# Refining a Helical Minibinder Against Ribosomal RNA Large Subunit Methyltransferase J

Target, from Acidihalobacter: MFSYQHGFHAGNHADVLKHSVLLALLDALRRKDKPFFVLDTHSGDGLYALDGPQAARLGEYREGIARLWATRGLHPRIDALLDAVAAENPDGELHRSPGSPRLIARRLRAQDRLLAVEGHTGVFPRLCEALRGLPGARAEHGDGYRALKAHLPPGCGRGLVLIDPSYESRDESARVNAALTLIHKRFRQGIVAVWYPLLPNKPAQPWLDAVAALGIPDILRAELSVAAPSPARGLYGSGMLLINPPWGLEPQLREVLPLLHARLAADGAGYWRVATLVDEQGRRG

Starting binder, 94 residues: NELEEEVEELKEKLREVIEEAKELLKEVNGTNPEMKEDIEDLKEAVEDAEEMLKEMEENPTDPEIAKIMLEFMIYLAQLMIEFLKEEEAEEAAQ

A model of the two together, with the target as the first chain:
Amino acid sequence: MFSYQHGFHAGNHADVLKHSVLLALLDALRRKDKPFFVLDTHSGDGLYALDGPQAARLGEYREGIARLWATRGLHPRIDALLDAVAAENPDGELHRSPGSPRLIARRLRAQDRLLAVEGHTGVFPRLCEALRGLPGARAEHGDGYRALKAHLPPGCGRGLVLIDPSYESRDESARVNAALTLIHKRFRQGIVAVWYPLLPNKPAQPWLDAVAALGIPDILRAELSVAAPSPARGLYGSGMLLINPPWGLEPQLREVLPLLHARLAADGAGYWRVATLVDEQGRRG
Amino acid sequence: NELEEEVEELKEKLREVIEEAKELLKEVNGTNPEMKEDIEDLKEAVEDAEEMLKEMEENPTDPEIAKIMLEFMIYLAQLMIEFLKEEEAEEAAQ
């Protein structure tokens, strides 16, 4: 009963959204030679077996990444995701799915760095193994929120903070908002990406309203729902909250999300959304 | 109702954390740049928390939003108290 069980969810519709957005952010950072730093505050295992007992039991990846696996050419962003997953599956069959820290580590250039933080004692050794031999990537056992003070701003002055917590604590949304406040103070120009769930019993809108009140400008959100909310379903979609989104990201997401929705949502259920939460002048959208 | 009662309990908790922060601020002496920054951060968090409480008293706030904002400010202030205490302990150990 446990926060470290992302293996049941690896490669699902939420991972597809999160990783599509993550790869777009990394590719934007790679457009310039200047180094970048990534802080992944809640890294997880780093690499997940899809044919293992956790993932095979629920089979969520069958309605996620598996629905895209044979569909090259839909969009360059979707192809980039498929390439990243294929790199973990050299025989062409879908056995494994990378987590965020491994996706990041494989996109680092020689001048770039990743700090992947994981607090769970059982998960941290698996994270270390998933990053072994990947230059520029380092794992840290600790609290991802406290790592913000220790490691921001990065010396290179440029980068991404990825916040993808388990949402098991009752006050997790409030802790995220405190993290956003700390990042804004210490690393104002940094790109921030926050994954958040869409759950029938815990609407996201009160949290989004609280974020909009923090005084942080330039916030975009991208949501993908694959079903109508239902207590029996639980997670019916997810979103990415994006602070300081790089130029060009929003139109890419408006091209990609409808394609993901069409492939992942049965019978056209659910929705997709790309919307400004706070504009560059600090006005609420 | 239960949510409104929870909001009032969180307001009282935040007042307690503000008082803890103010007592810590009377005791510390910023002798290095990191500690001076932590002191200013905590002072700012205290000012923001007091303004938020005043605003909530003067203007109705949706209880679900109020809960998130109060929890946010409590957590932030507690975190800044912890940072300052850790810096004080590290400085004393030199």
């Amino acid at each position: 009963m446990f926060s470290y069980q992302h293996g049941f969810h690896a490669g699902n519709h939420a991972d597809v959204l999160k990783h599509s957005v993550l790869l777009a952010l990394l590719d934007a950072l790679r457009r310039k030679d200047k180094p970048f730093f990534v802080l992944d505050t809640h890294s997880g295992d780093g690499l997940y077996a899809l044919d293992g007992p956790q993932a095979a039991r629920l089979g969520e990846y069958r309605e996620g990444i598996a629905r895209l696996w044979a569909t090259r050419g839909l969009h360059p962003r979707i192809d980039a995701l498929l390439d990243a997953v294929a790199a973990e599956n050299p025989d062409g069959e879908l056995h494994r799915s990378p987590g965020s820290p491994r996706l990041i580590a494989r996109r680092l250039r020689a001048q770039d760095r990743l700090l992947a933080v994981e607090g769970h004692t059982g998960v941290f050794p698996r994270l270390c193994e998933a990053l072994r031999g990947l230059p520029g990537a380092r794992a840290e056992h600790g609290d991802g929120y406290r790592a913000l003070k220790a490691h921001l701003p990065p010396g290179c002055g440029r980068g991404l903070v990825l916040i993808d917590p388990s949402y098991e604590s009752r006050d997790e949304s409030a802790r995220v908002n405190a993290a956003l406040t700390l990042i804004h103070k210490r690393f104002r120009q940094g790109i921030v990406a926050v994954w958040y769930p869409l759950l029938p019993n815990k609407p996201a809108q009160p949290w989004l309203d609280a974020v909009a009140a923090l005084g942080i400008p330039d916030i975009l959100r991208a949501e993908l729902s694959v079903a109508a909310p239902s207590p029996a379903r639980g997670l019916y979609g997810s979103g990415m909250l994006l602070i300081n989104p790089p130029w060009g990201l929003e139109p890419q997401l408006r091209e990609v999300l409808p394609l993901l929705h069409a492939r992942l949502a049965a019978d056209g259920a659910g929705y997709w959304r790309v919307a400004t939460l706070v504009d560059e002048q600090g006005r609420r959208g | 109702n239960e949510l409104e009662e929870e909001v009032e309990e969180l307001k009282e908790k935040l007042r307690e954390v503000i008082e803890e922060a103010k007592e810590l601020l009377k005791e510390v002496n910023g002798t290095n740049p990191e500690m001076k920054e932590d002191i200013e951060d905590l002072k700012e968090a205290v000012e923001d928390a007091e303004e938020m409480l005043k605003e909530m008293e003067e203007n109705p706030t949706d209880p679900e939003i109020a809960k998130i904002m109060l929890e946010f400010m409590i957590y932030l202030a507690q975190l800044m108290i912890e940072f300052l205490k850790e810096e004080e302990a590290e400085e004393a150990a030199q």

The site was a largely helical surface of the target, with a nonpolar stretch (A174, A178, L182, P206, W207, A210, L214) flanked by the basic R146, K149, K185 and R186. The binder's third helix laid I65, I68, M69, F72, Y75 and L76 along that stretch. Its E82 and E86 formed salt bridges with target R146, while its second helix paired E34 and D38 with K149, D41 with K185 and R186, and E44 with K185.

All structures and binding outcomes here were computed, not measured. Each candidate was built from and compared with the baseline, the best design up to that point.

## 1. I68→W

I68→W was predicted to weaken binding greatly. In the baseline, I68 of the third helix nestled against target P206, W207 and A210. The tryptophan candidate could not be placed reliably on the target, so its contacts were unknown. An indole ring is much larger than isoleucine and may not have fitted there.

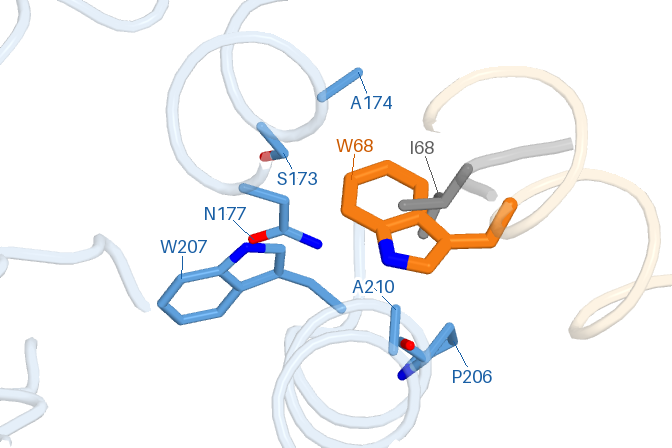
Binder I68→W near target P206, W207 and A210, with the old side chain in gray, the new one in orange and target residues in blue. In every panel, a dashed line is a polar contact in that particular model; the text goes by what most predictions agree on, which may be fewer bonds.

## 2. E44→A/I68→L/F72→V

The calculation strongly disfavored E44→A/I68→L/F72→V, and no dependable binding arrangement emerged. Alanine removed the charge that had paired with target K185, leucine altered the branching next to P206 and W207, and valine replaced a ring that had spanned A174, N177, A178 and L214. Any of the three could have been responsible.

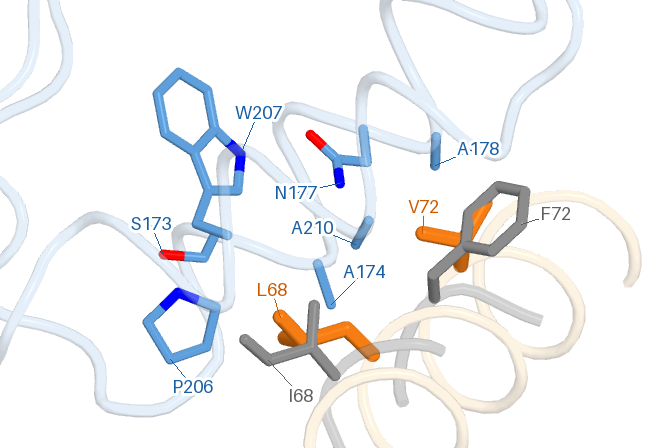
Binder I68→L/F72→V beside target A174, N177, A178, P206, W207 and A210.

## 3. F72→L

With F72→L alone, predicted affinity fell sharply. Phenylalanine had sat in the middle of the interface, reaching from target A174 to L214, whereas the leucine candidate's position on the target was uncertain. Being hydrophobic was evidently not enough here, perhaps because leucine's forked end fitted the surface poorly.

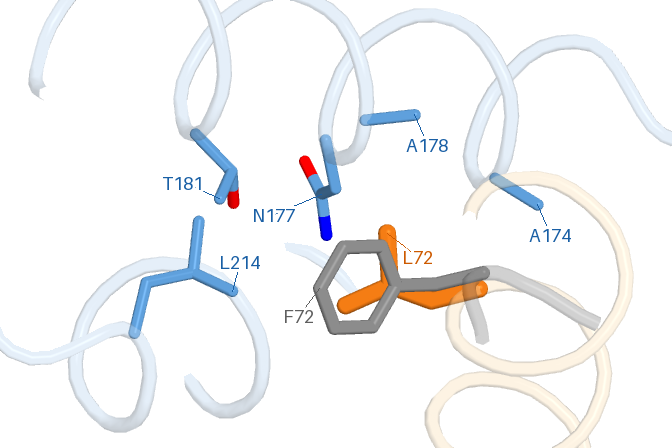
Binder F72→L with target A174, N177, A178, T181 and L214.

## 4. D62→N

D62→N left the score essentially unchanged, and the baseline was kept. This binder loop residue made no lasting contact with the target as either acid or amide, so removing its charge probably mattered little.

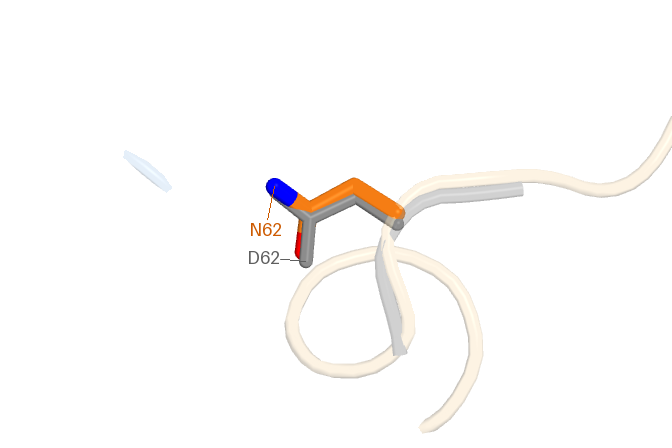
Binder D62→N, with no target residue near enough to be drawn.

## 5. E37→W/Y75→D/M80→Y

E37→W/Y75→D/M80→Y was far inferior by the score and yielded no trustworthy complex. Binder Y75 had rested against target R175 and A178, while E37 and M80 only grazed R186 and L182, respectively. A short carboxylate in place of the ring may have cost packing, or the two new aromatics may have crowded the rim. Their effects could not be separated.

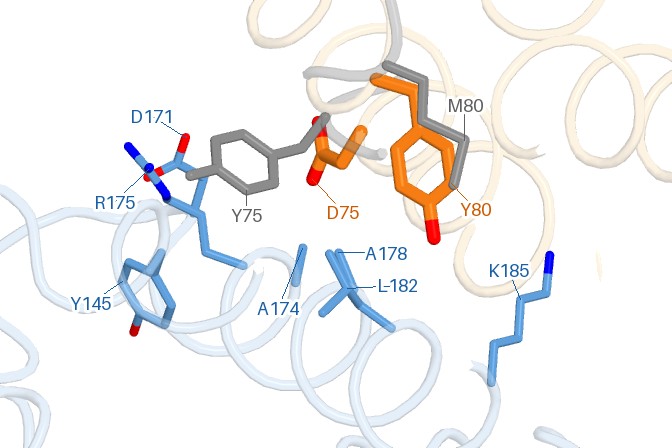
Binder Y75→D/M80→Y near target D171, R175, A178, L182 and K185.

## 6. Y75→I

The calculation had no clear preference between Y75→I and the baseline, so tyrosine stayed. Isoleucine kept the contact with target R175 and exchanged A178 for D171 and A174, while binder L76 shifted from target L182 to T181. Position 75 apparently needed neither a ring nor a hydroxyl when other packing was available.

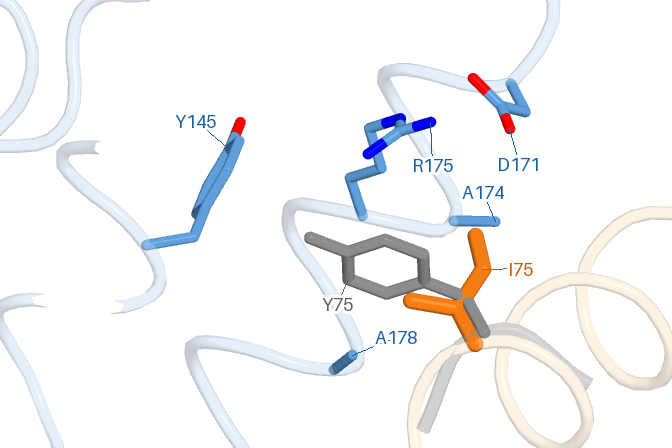
Binder Y75→I with target D171, A174, R175 and A178.

## 7. E44→M/L76→Q/E86→D

Predicted affinity dropped steeply with E44→M/L76→Q/E86→D, and the binder's placement became unreliable. Methionine could not preserve the salt bridge to target K185, glutamine put a polar group where leucine had met A178 and L182, and aspartate shortened the reach toward R146. Each was a plausible cost, but none was tested alone.

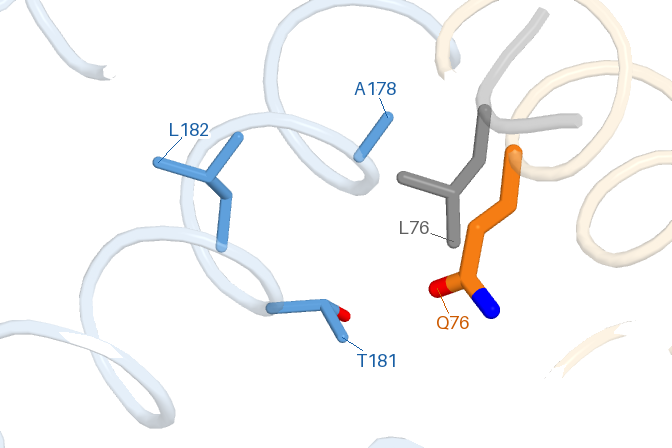
Binder L76→Q facing target A178, T181 and L182.

## 8. I65→V

I65→V was predicted to strengthen binding, and this candidate became the baseline. Isoleucine, near the start of the third helix, had touched target P206 and D209; valine retained only P206. A lost contact does not itself explain a gain, though a side chain one carbon smaller may have let the helix settle more comfortably.

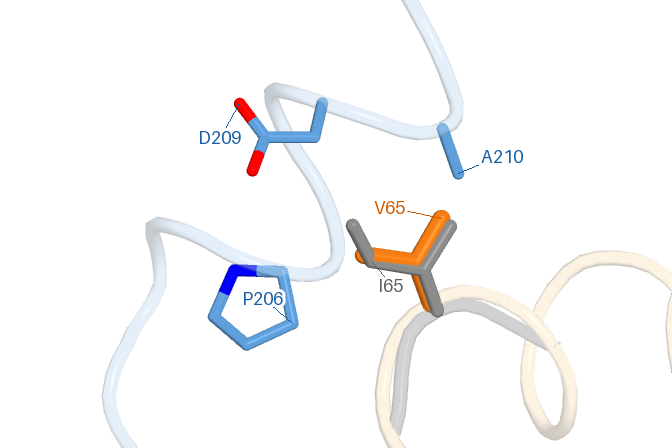
Binder I65→V beside target P206, D209 and A210.

## 9. D62→N

On the V65 background, D62→N again made no appreciable difference to predicted binding and was not retained. Both side chains stayed clear of the target, as they had in candidate 4.

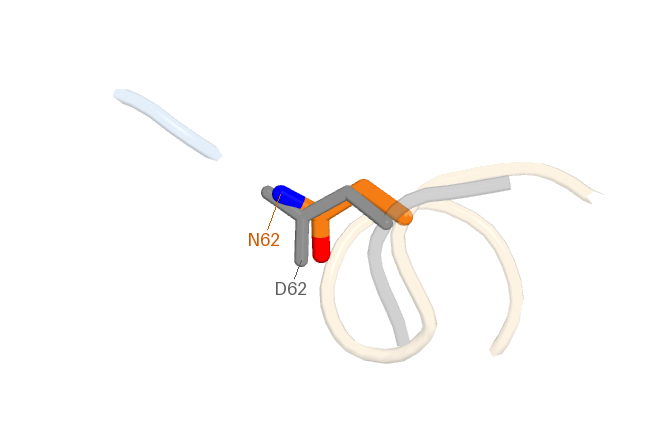
Binder D62→N, with no target residue within drawing range.

## 10. E37→T

E37→T was about level with the baseline by the score and was set aside. Glutamate and threonine each made only glancing contact with target R186, suggesting that the charge at this second-helix position contributed little in this design.

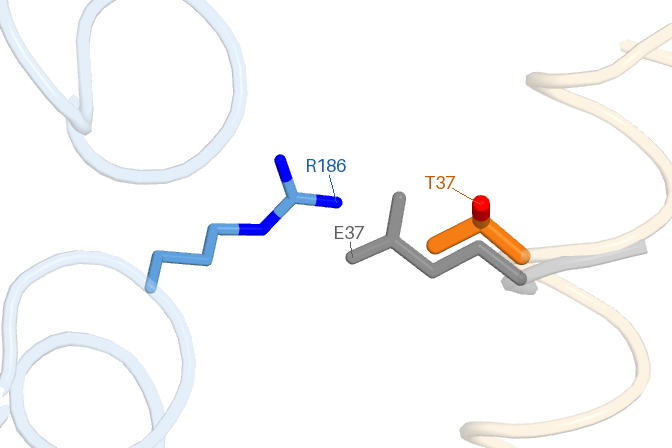
Binder E37→T near target R186.

## 11. E37→D/E71→G/F72→L

E37→D/E71→G/F72→L was heavily disfavored by the calculation. Leucine kept target A174, N177 and A178 but lost T181 and L214, both of which F72 reached in the current baseline. D37 lost the faint contact with target R186, and G71 brushed A174 but no longer D171. Elsewhere, the binder's E34 lost its salt bridge to K149 and its Y75 left A178, although I68 gained target S173 and L79 gained R146.

Leucine was a reasonable suspect after candidate 3, but glycine tends to destabilize helices and could also have contributed.

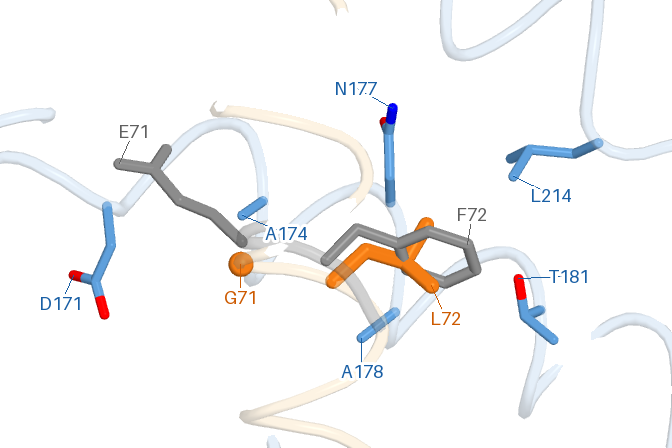
Binder F72→L/E71→G with target D171, A174, N177, A178, T181 and L214.

## 12. E5→K/E19→A/F72→Q

Predicted affinity held roughly steady with E5→K/E19→A/F72→Q, and the baseline stood. Positions 5 and 19, on the first helix, had no persistent target contacts before or after. Q72 lay against target A174, N177 and A178 and lost L214, but hydrogen-bonded to T181; binder L79 also gained R146.

An aromatic ring was therefore not essential at 72. Since glutamine and leucine both lost L214, that loss alone could not explain leucine's results. A flexible chain with a neutral polar tip may have better suited the neighborhood of N177 and T181.

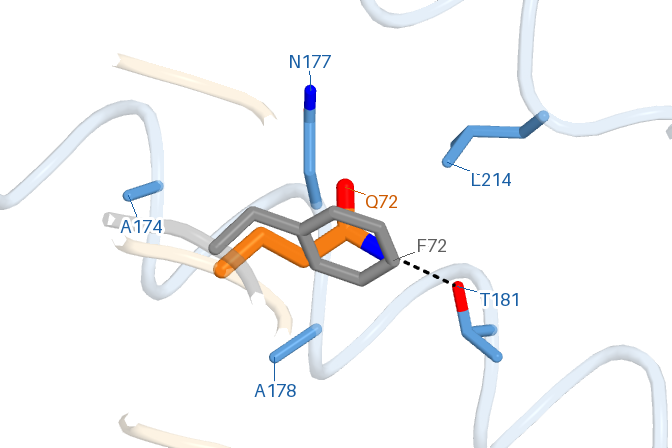
Binder F72→Q with target A174, N177, A178, T181 and L214.

## 13. D41→E/F72→D/Y75→R

D41→E/F72→D/Y75→R was predicted to weaken binding severely, and no credible complex was obtained. The baseline's D41 had paired with target K185, and glutamate lengthened that side chain. Aspartate brought a charge to the surface F72 had covered, while arginine put a positive charge where Y75 had met target R175. Charge burial and repulsion were both possible causes, though neither was isolated.

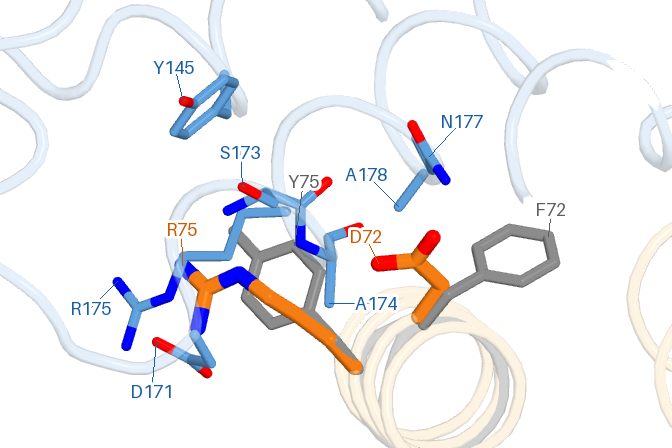
Binder F72→D/Y75→R laid onto the earlier design's pose, near target A174, R175, N177 and A178.

## 14. M69→I/F72→Q/E87→D

M69→I/F72→Q/E87→D was superior by the score and became the baseline. M69 had skimmed target A210 and A213, and isoleucine skimmed only A210. Q72 kept A174, N177 and A178 but gave up T181 and L214, this time without the hydrogen bond. Position 87 stayed in marginal contact with target K149.

These contacts did not account for the gain. Because F72→Q had also appeared in a candidate with unchanged predicted affinity, and none of the three was tested alone, the credit belonged to the combination.

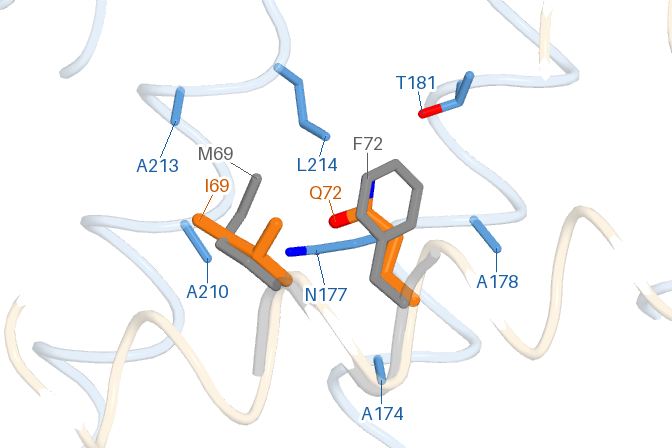
Binder F72→Q/M69→I with target A174, N177, A178, A210, A213 and L214.

## The final design

The best design carried I65→V/M69→I/F72→Q/E87→D. It was far superior to the start by the score, and its interface was predicted with confidence.

Final sequence: NELEEEVEELKEKLREVIEEAKELLKEVNGTNPEMKEDIEDLKEAVEDAEEMLKEMEENPTDPEVAKIILEQMIYLAQLMIEFLKEDEAEEAAQ

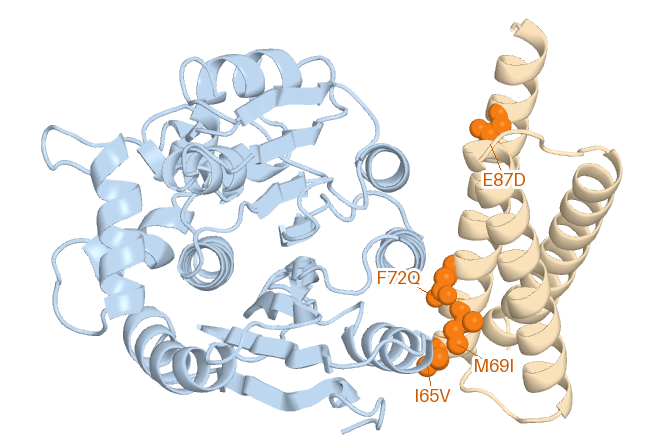
The final complex, with the target in pale blue, the binder in pale orange and side chains that differ from the start as orange spheres.

## What the predictions favored at this site

The predictions favored a close-fitting third helix, with compact aliphatic side chains around target P206 and A210: valine at binder position 65 and isoleucine at 68, where tryptophan was strongly disfavored. Position 72, over target A174, N177 and A178, accepted phenylalanine or glutamine but fared poorly with leucine. Position 75 accepted tyrosine or isoleucine against target R175, and L76 covered A178 and T181. Charges at 72 or 75, valine at 72, glutamine at 76 and glycine at 71 appeared only in disfavored combinations, which argued for caution without showing individual effects.

Around this core, the modelled interface matched binder acids to the target's basic rim. E34 and D38 paired with K149; E37, D38 and D41 with R186; E44 with K185; and E82 and E86 with R146, where binder F83 also rested. Most of these acids were never varied alone, so their separate worth remained uncertain. Overall, the calculations favored keeping the acidic border and an uncharged, snug center, while avoiding extra bulk at 68 and leucine at 72.